The target is a PIN domain nuclease from an Acidobacteriota bacterium.

Target sequence: MKYLLDTSVFLWGVAAEERLNVMAQEVLTAASSELYLSVAGTWEIAIKFALGSLPLPKAPSEYIPYAQRLWSIQTLNITQEHALRAGELPAHHRDPFDRMIIAQALSERMTLLTADRVLQKYKVNLIYCGK

Starting nanobody, numbered sequentially along the chain: QVQLVESGGGLVQPGGSLRLSCAASGIDISKHIVGWYRQAPGKQRELVARSLRKYRTVYADSVKGRFTISRDNDKSTVYLQMNSLKPEDTAVYYCNIVLIDYEPFAFKDSWGQGTQVTVSS

Predicted starting complex, target first:
């Protein structure tokens, strides 16, 4: 089954799994799971690191590819279709990165993993990963 | 202080089997990523198999269906069962454990010294 990780689930899943609930931990470790990180998540991490609001031990250009390789997490690129769909989403959530990730999950028929309860308002297959 | 010691290598005929062991000291392997890499003469070290926590495993395409990674957490030991061995599998095999540091999101690799596997008639 294909899963799209939002930014926080990616960061915690690769380095702080105990901050995620049991369901999230089971999905992240299941043999049948195909895990994806959107480049929207990559972009958000890069911005937060540059602003000093996300401490990482290495620059995102080194950290993210290494973590993806280590955990076998694939990259999901952004297409024009994804971008157009993100603009058409209902206004439940304002964060452009989360709106892009939701649009991608819908377009690519992936289950979204998120710790943000607001995203449950969207008509997307979703697993809540927060405690 | 993490120390990894590989064993079980040797000379085997094509089609044969070997089981490599990696004894880990100074660490609880159940909570970490473990793997096997190999390096043939004149080539770069390449991933053979990786065991993420619980059920998730990754294999190189060249070994899928022939090799199986496993672990015995009580003995802090990682295994590689190698079946249907081919001359192309000849290499030094290295055990790897990745330590995950939750603060500040750090990863740290530990490597063994390697064990030679030679597949030849």
């Amino acid at each position: 089954m294909k899963y799209l990780l939002d930014t926080s689930v990616f960061l915690w899943g690769v380095a702080a799994e105990e901050r995620l609930n049991v369901m999230a931990q089971e999905v992240l470790t299941a043999a049948s799971s195909e895990l994806y990180l959107s480049v929207a998540g990559t972009w958000e991490i890069a911005i937060k690191f540059a602003l000093g609001s996300l401490p990482l031990p290495k620059a995102p250009s080194e950290y993210i590819p290494y973590a993806q390789r280590l955990w076998s997490i694939q990259t999901l690129n952004i297409t024009q279709e994804h971008a157009l769909r993100a603009g058409e989403l209902p206004a439940h959530h304002r964060d452009p990165f989360d709106r892009m990730i939701i649009a991608q999950a819908l377009s690519e028929r992936m289950t979204l993993l998120t710790a943000d309860r607001v995203l449950q308002k969207y008509k997307v297959n979703l697993i809540y990963c927060g405690k | 202080q993490v120390q990894l010691v590989e064993s079980g290598g040797g000379l085997v005929q094509p089609g044969g089997s070997l089981r490599l062991s990696c004894a880990a000291s100074g660490i609880d392997i159940s909570k970490h990523i473990v793997g096997w890499y190999r390096q043939a003469p004149g080539k770069q070290r390449e991933l053979v198999a990786r065991s993420l926590r619980k059920y998730r495993t990754v294999y190189a395409d060249s070994v899928k269906g022939r090799f199986t990674i496993s672990r015995d957490n009580d003995k802090s030991t990682v295994y590689l069962q190698m079946n249907s061995l081919k001359p192309e599998d000849t290499a030094v095999y290295y055990c790897n454990i990745v330590l995950i540091d939750y603060e500040p999101f750090a990863f740290k690799d530990s490597w063994g010294q390697g064990t030679q596997v030679t597949v030849s008639s």

All structures and binding outcomes here come from computer prediction, not from measurement.

Q: How does the mutant Tyr55Ser/Tyr102Ser/Phe105Leu compare with the starting nanobody?

A: Predicted binding is improved, and this mutant becomes the running best. In CDR2, Tyr55 only grazed the target, whereas Ser55 hydrogen-bonds to the backbone of target Ala31. In CDR3, Tyr102 had no stable contact, but Ser102 rests on target Ala16 and hydrogen-bonds to Glu18 and, through its backbone, Arg19. Leu105 keeps the backbone bond to target Tyr63 and the packing on Ala15, giving up phenylalanine's packing on Leu11, Leu56 and Tyr63. The new polar contacts may outweigh that loss, though no replacement can be credited alone.

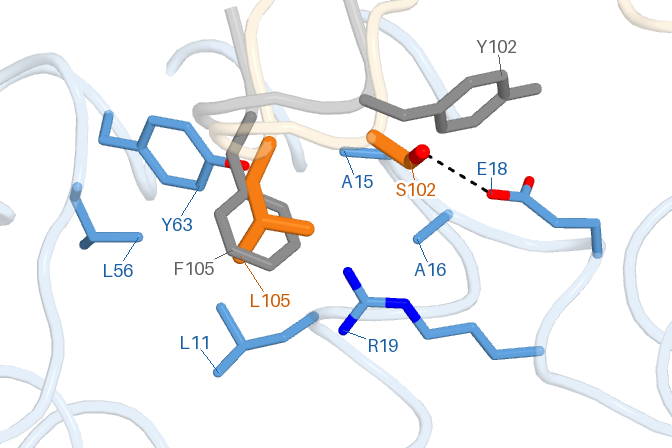
Phe105Leu and Tyr102Ser near target Ala15, Ala16, Glu18, Arg19 and Tyr63, with old side chains gray, new ones orange and target residues blue. These views use one predicted model apiece and draw its polar contacts as dashes; the discussion ignores those that don't recur across predictions.

Q: What happens with Arg50Ser/Ser102Glu/Phe107Leu?

A: Predicted binding is greatly reduced, and the model cannot place the nanobody with confidence. In the running best, CDR2's Arg50 bonds to the backbone of target Arg69 and lies against Leu70, which serine is probably too short to do. Glu102 would bring a negative charge near target Glu18, and Leu107 removes a CDR3 ring from a broad hydrophobic patch. Any of these could contribute.

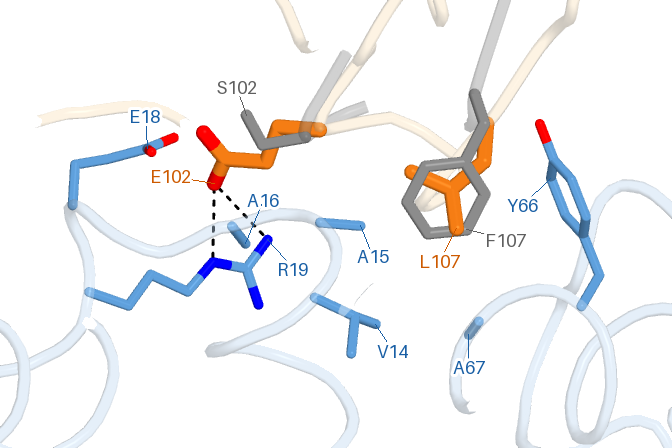
Phe107Leu and Ser102Glu with target Val14, Ala15, Glu18, Arg19 and Tyr66.

Q: What does Asp109Glu do in CDR3?

A: It improves predicted binding and is carried forward. Aspartate already hydrogen-bonded to target Tyr66. Glutamate keeps that bond and also packs against the tyrosine, so its extra methylene probably lets the same acidic group reach its partner more comfortably.

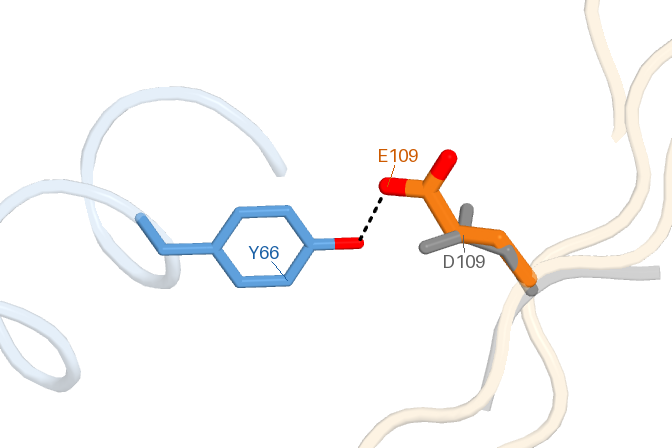
Asp109Glu beside target Tyr66.

Q: How does Leu52Pro/Pro104Thr fare?

A: This mutant is superior by the computed score and becomes the running best. Pro52 in CDR2 sits against target Trp71 as leucine did, and CDR3 position 104 only brushes target Pro57 before and after. Nearby, the binder's Arg56 gains a bond to the backbone of target Ser33, while losing backbone bonds to Leu28 and Thr29 and packing on Ala30. Moving a rigid proline from one loop to another may adjust their shapes, but the contacts do not clearly explain the gain.

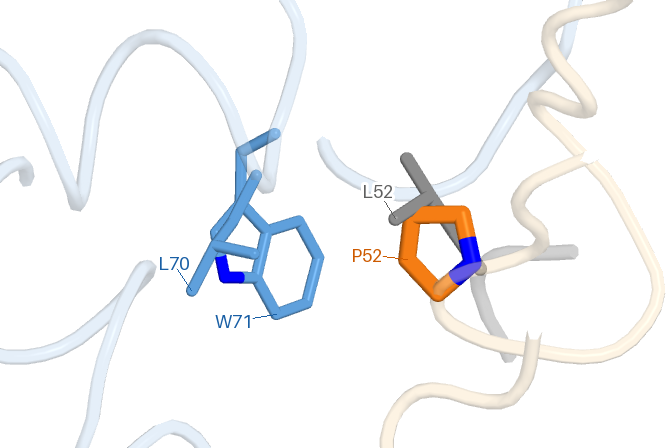
Leu52Pro beside target Leu70 and Trp71.

Q: What is the effect of Glu109Phe?

A: Predicted binding is sharply reduced. Phenylalanine packs on target Tyr66 but cannot hydrogen-bond to it, and added packing of the binder's Leu105 on target Tyr63 does not compensate. Since aspartate and glutamate both made the bond, this position appears to need a polar partner for the tyrosine more than another ring.

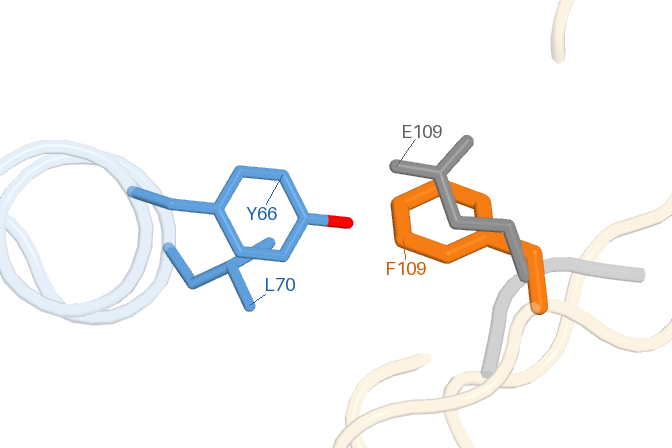
Glu109Phe with target Tyr66 and Leu70.

Q: What comes of Ser102Arg/Thr104Lys?

A: The mutant is inferior by the computed score. Arg102 forms salt bridges with target Glu17 and Glu18 and packs on Ala16 and Glu18, but serine's hydrogen bonds, including the backbone bond to Arg19, are gone. Lys104 hardly reaches target Pro57, like threonine before it. Exposed salt bridges often yield little because water competes for the charges, and they may not repay the lost backbone bond, although the lysine could also be responsible.

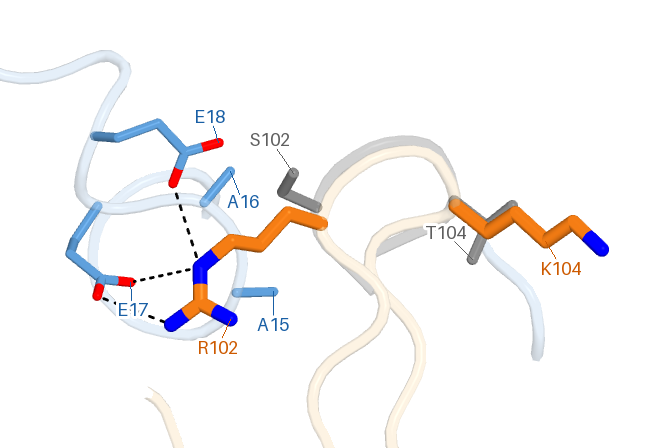
Ser102Arg and Thr104Lys with target Ala15, Ala16, Glu17 and Glu18.

Q: How does Arg50Leu/Pro52Val/Glu109Phe compare with the running best?

A: It is far inferior in predicted binding. Leu50 still touches target Leu70 but loses arginine's bond to the Arg69 backbone. Val52 takes over the packing on target Trp71, and Phe109 again leans on Tyr66 without a hydrogen bond. Glu109Phe caused a large drop alone, so this mutant says little about the other replacements.

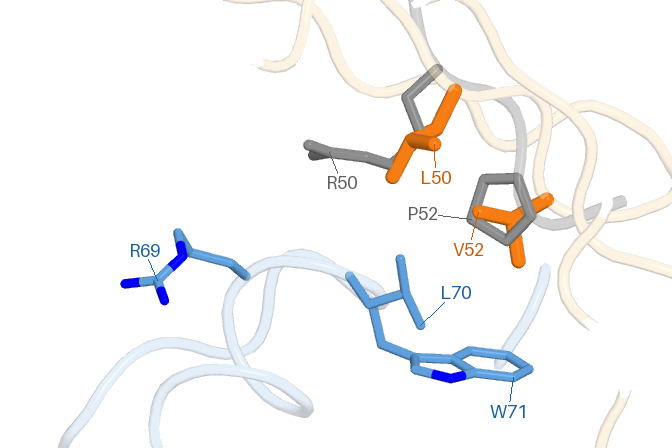
Arg50Leu and Pro52Val near target Arg69, Leu70 and Trp71.

Q: What does Phe107Leu do alone?

A: Predicted binding is essentially unchanged, and the running best keeps phenylalanine. Leucine no longer reaches target Val14 and Ala15, but it still nestles against the helix bearing Tyr63, Tyr66, Ala67 and Leu70. A sizeable aliphatic side chain therefore seems sufficient here. This suggests that the earlier drop with Arg50Ser/Ser102Glu/Phe107Leu owed more to its other replacements.

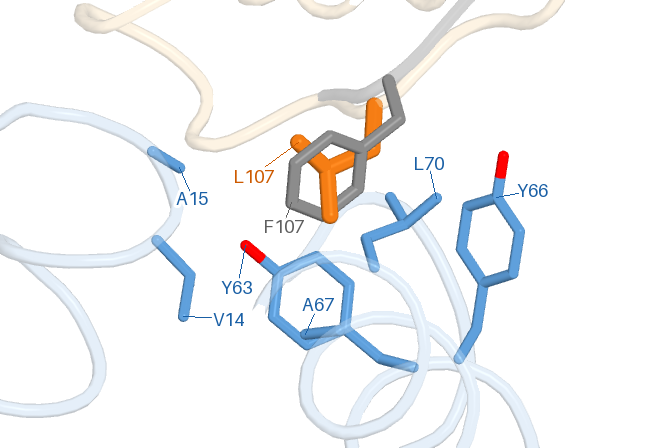
Phe107Leu among target Val14, Ala15, Tyr63, Tyr66, Ala67 and Leu70.

Q: What is the outcome of Pro52Gly/Ile100Phe?

A: A large reduction in predicted binding follows. Gly52 has no side chain to lay against target Trp71 and probably loosens CDR2, where Ser55 loses a bond to the target's Thr29 backbone even as Lys54 gains packing on Thr29. In CDR3, Phe100 trades isoleucine's contact with target Ala15 for Val14 and Trp71. Either the more flexible loop or the bulkier ring could be the cause.

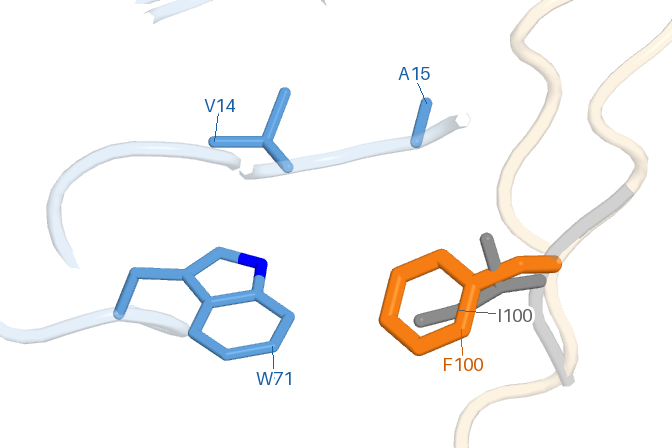
Ile100Phe with target Val14, Ala15 and Trp71.

Q: Where does Arg56Asn/Ala106Val stand?

A: By the computed score, it is far inferior. Arg56 in CDR2 packed on target Thr29 and Leu35 and bonded to the backbones of Ser33, Trp71 and Ser72, while the shorter asparagine only skims this area. Val106 in CDR3 touches target Pro57 just as alanine did. Small gains at the binder's Ser55 and Leu105 come with the loss of Phe107's contact with target Ala15. Losing the arginine network is the likelier cause, though it is not tested separately.

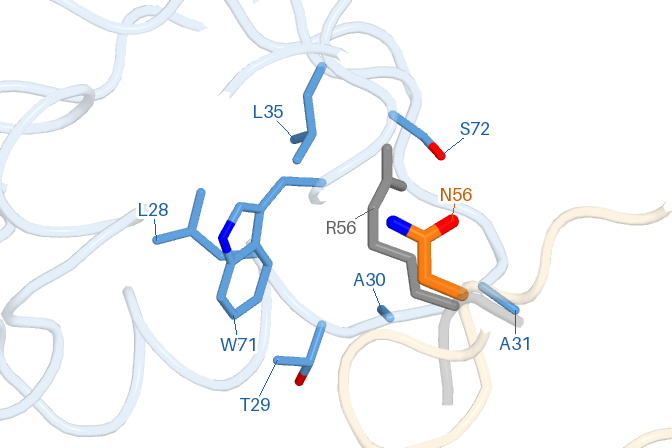
Arg56Asn near target Leu28, Thr29, Leu35, Trp71 and Ser72.

Q: What about Ser102Pro?

A: Predicted binding stays about level, so serine remains. Proline cannot make serine's hydrogen bond to target Glu18, but it packs on Glu18 and Ala16 and preserves the backbone bond to Arg19. Serine and proline share that bond, while tyrosine and arginine lacked it, which suggests that a compact residue allowing the backbone to approach matters more than a hydroxyl.

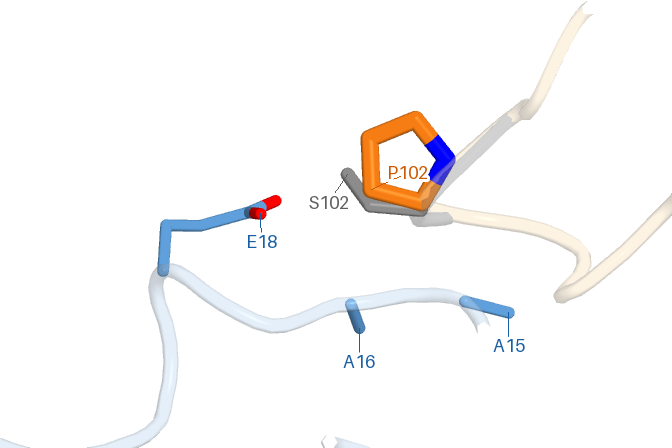
Ser102Pro beside target Ala15, Ala16 and Glu18.

Q: How does Val98Ser, at the base of CDR3, perform?

A: Predicted binding is drastically reduced, with no reliable arrangement of the complex. Valine packed against target Leu70, a hydrophobic residue also contacted by the binder's Ile33, Arg50 and Phe107. A small polar serine would plausibly leave a gap in this cluster, and it might also support the loop less well. A modest-looking contact can evidently sit at a very sensitive position.

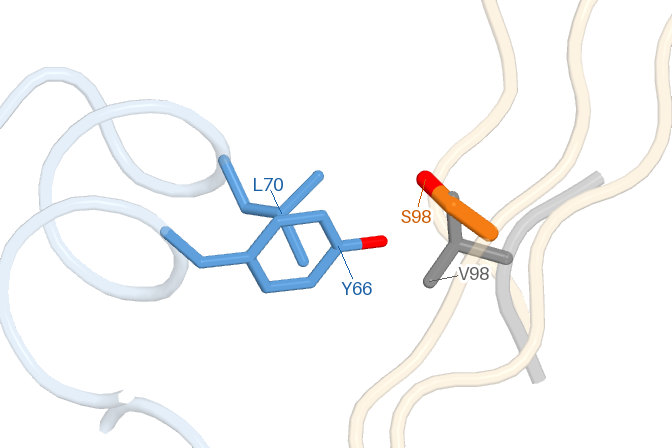
Val98Ser with target Tyr66 and Leu70.

Q: What results from Arg50Met/Phe107Val?

A: The mutant is far inferior in predicted binding, and its placement on the target is uncertain. Methionine is long like arginine but cannot donate a side-chain hydrogen bond to the target's Arg69 backbone. Valine is shorter than the tolerated leucine and may underfill the patch around target Tyr63 and Leu70. Every mutant lacking Arg50 has dropped steeply, but each carries other replacements, so its importance remains an inference.

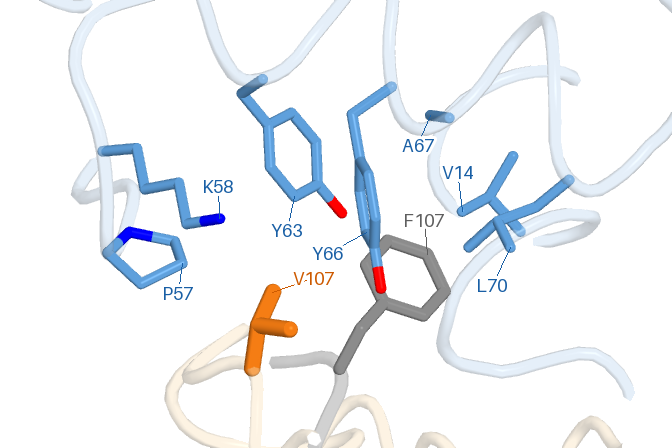
Phe107Val among target Val14, Tyr63, Tyr66, Ala67 and Leu70.

Q: What follows from Lys54Gly/Val58Ile in CDR2?

A: Predicted binding is improved, making this the running best. Lys54 had no lasting contact, and glycine only brushes target Thr29. Ile58 packs on target Ser72, which valine scarcely reached. Between them, Ser55 and Arg56 gain backbone-to-backbone bonds with target Thr29, and Ser55 bonds to the Ala31 backbone. Glycine may let the turn settle closer while isoleucine fills space, but their contributions cannot be separated.

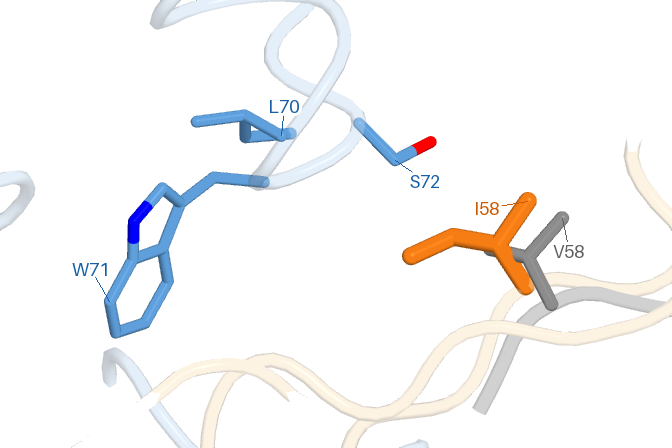
Val58Ile near target Leu70, Trp71 and Ser72.

Q: What does Ser55Gly do in the same turn?

A: It reduces predicted binding. Glycine retains the backbone-to-backbone bond with target Thr29 but lacks the hydroxyl that bonded to the backbones of Thr29 and Ala31. The binder's Arg53 and Arg56 also slip off target Trp71, although Arg56 gains contact with Ala30. Serine seems to pin the turn to the target with a small, well-placed polar group.

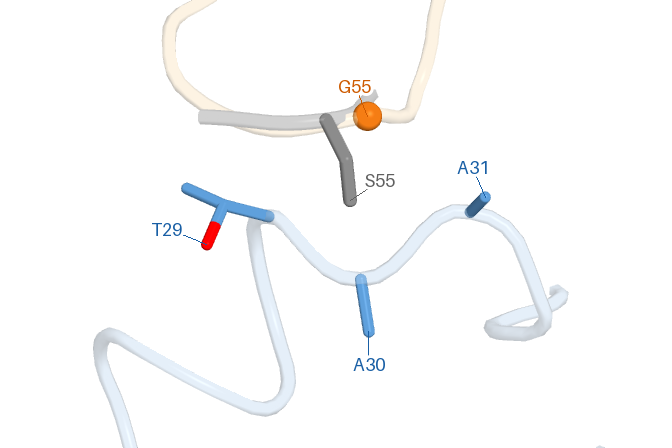
Ser55Gly beside target Thr29, Ala30 and Ala31.

Q: How does Arg53Asp/Arg56Tyr fare?

A: Predicted binding is heavily reduced. Arg53 in CDR2 formed a salt bridge with target Glu17, whereas aspartate puts a like charge beside it and loses the packing on Trp71. Tyr56 lies against target Thr29, Ala31 and Ser72 but makes none of arginine's hydrogen bonds, and neighbouring Ser55 loses bonds too. Charge repulsion and the dismantled network probably both contribute.

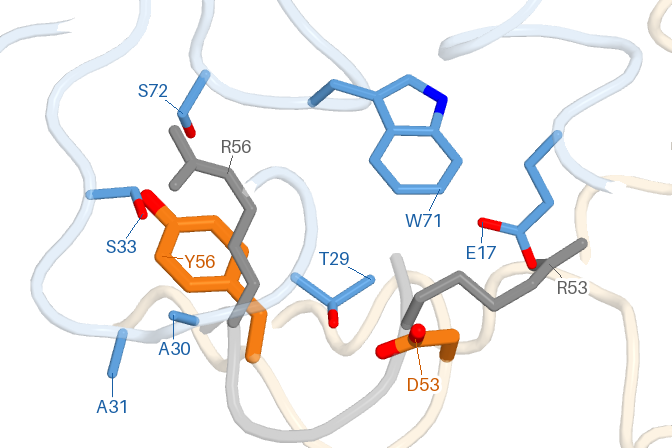
Arg56Tyr and Arg53Asp with target Glu17, Thr29, Ala31, Ser33, Trp71 and Ser72.

The best design overall carries Leu52Pro/Lys54Gly/Tyr55Ser/Val58Ile/Tyr102Ser/Pro104Thr/Phe105Leu/Asp109Glu. Its predicted binding is far superior to that of the starting nanobody, and its interface is modelled with confidence.

Final sequence: QVQLVESGGGLVQPGGSLRLSCAASGIDISKHIVGWYRQAPGKQRELVARSPRGSRTIYADSVKGRFTISRDNDKSTVYLQMNSLKPEDTAVYYCNIVLIDSETLAFKESWGQGTQVTVSS

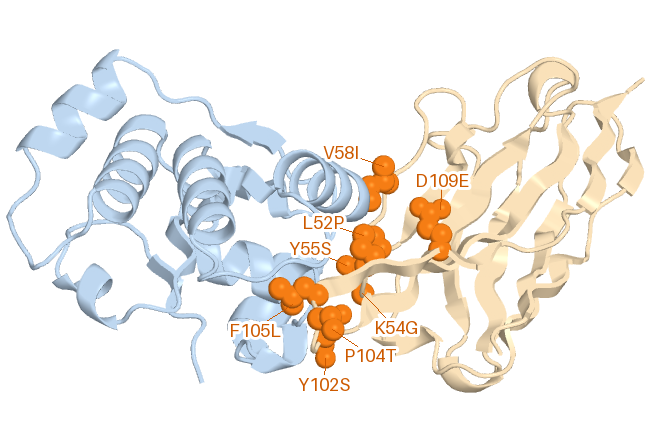
The whole final complex, with the target pale blue, the binder pale orange and the side chains that differ from the start as orange spheres.

For this target, the predictions favor a hydrophobic centre ringed by hydrogen bonds. The binder's Ile33, Pro52 and Val98 cover target Leu70 and Trp71, while Ile100 and Leu105 meet Ala15. Position 107 suits a sizeable hydrophobic side chain, phenylalanine or leucine, against the helix from target Tyr63 to Leu70.

Around that centre, the target's backbone supplies many of the polar partners. The favored designs keep Arg50 for target Arg69, Ser55 for Thr29 and Ala31, and Arg56 for Ser33, Trp71 and Ser72, with Gly54 and Ile58 alongside. They also have a positive charge at binder position 53 facing target Glu17, a compact residue at 102 near Arg19, and glutamate at 109 bonding to Tyr66.

The predictions argue against serine at binder position 98, glycine at 55 and phenylalanine at 109. On the weaker evidence of combined replacements, they also discourage removing the CDR2 arginines, placing acidic residues near target Glu17 and Glu18, and pairing glycine at 52 with a bulky ring at 100.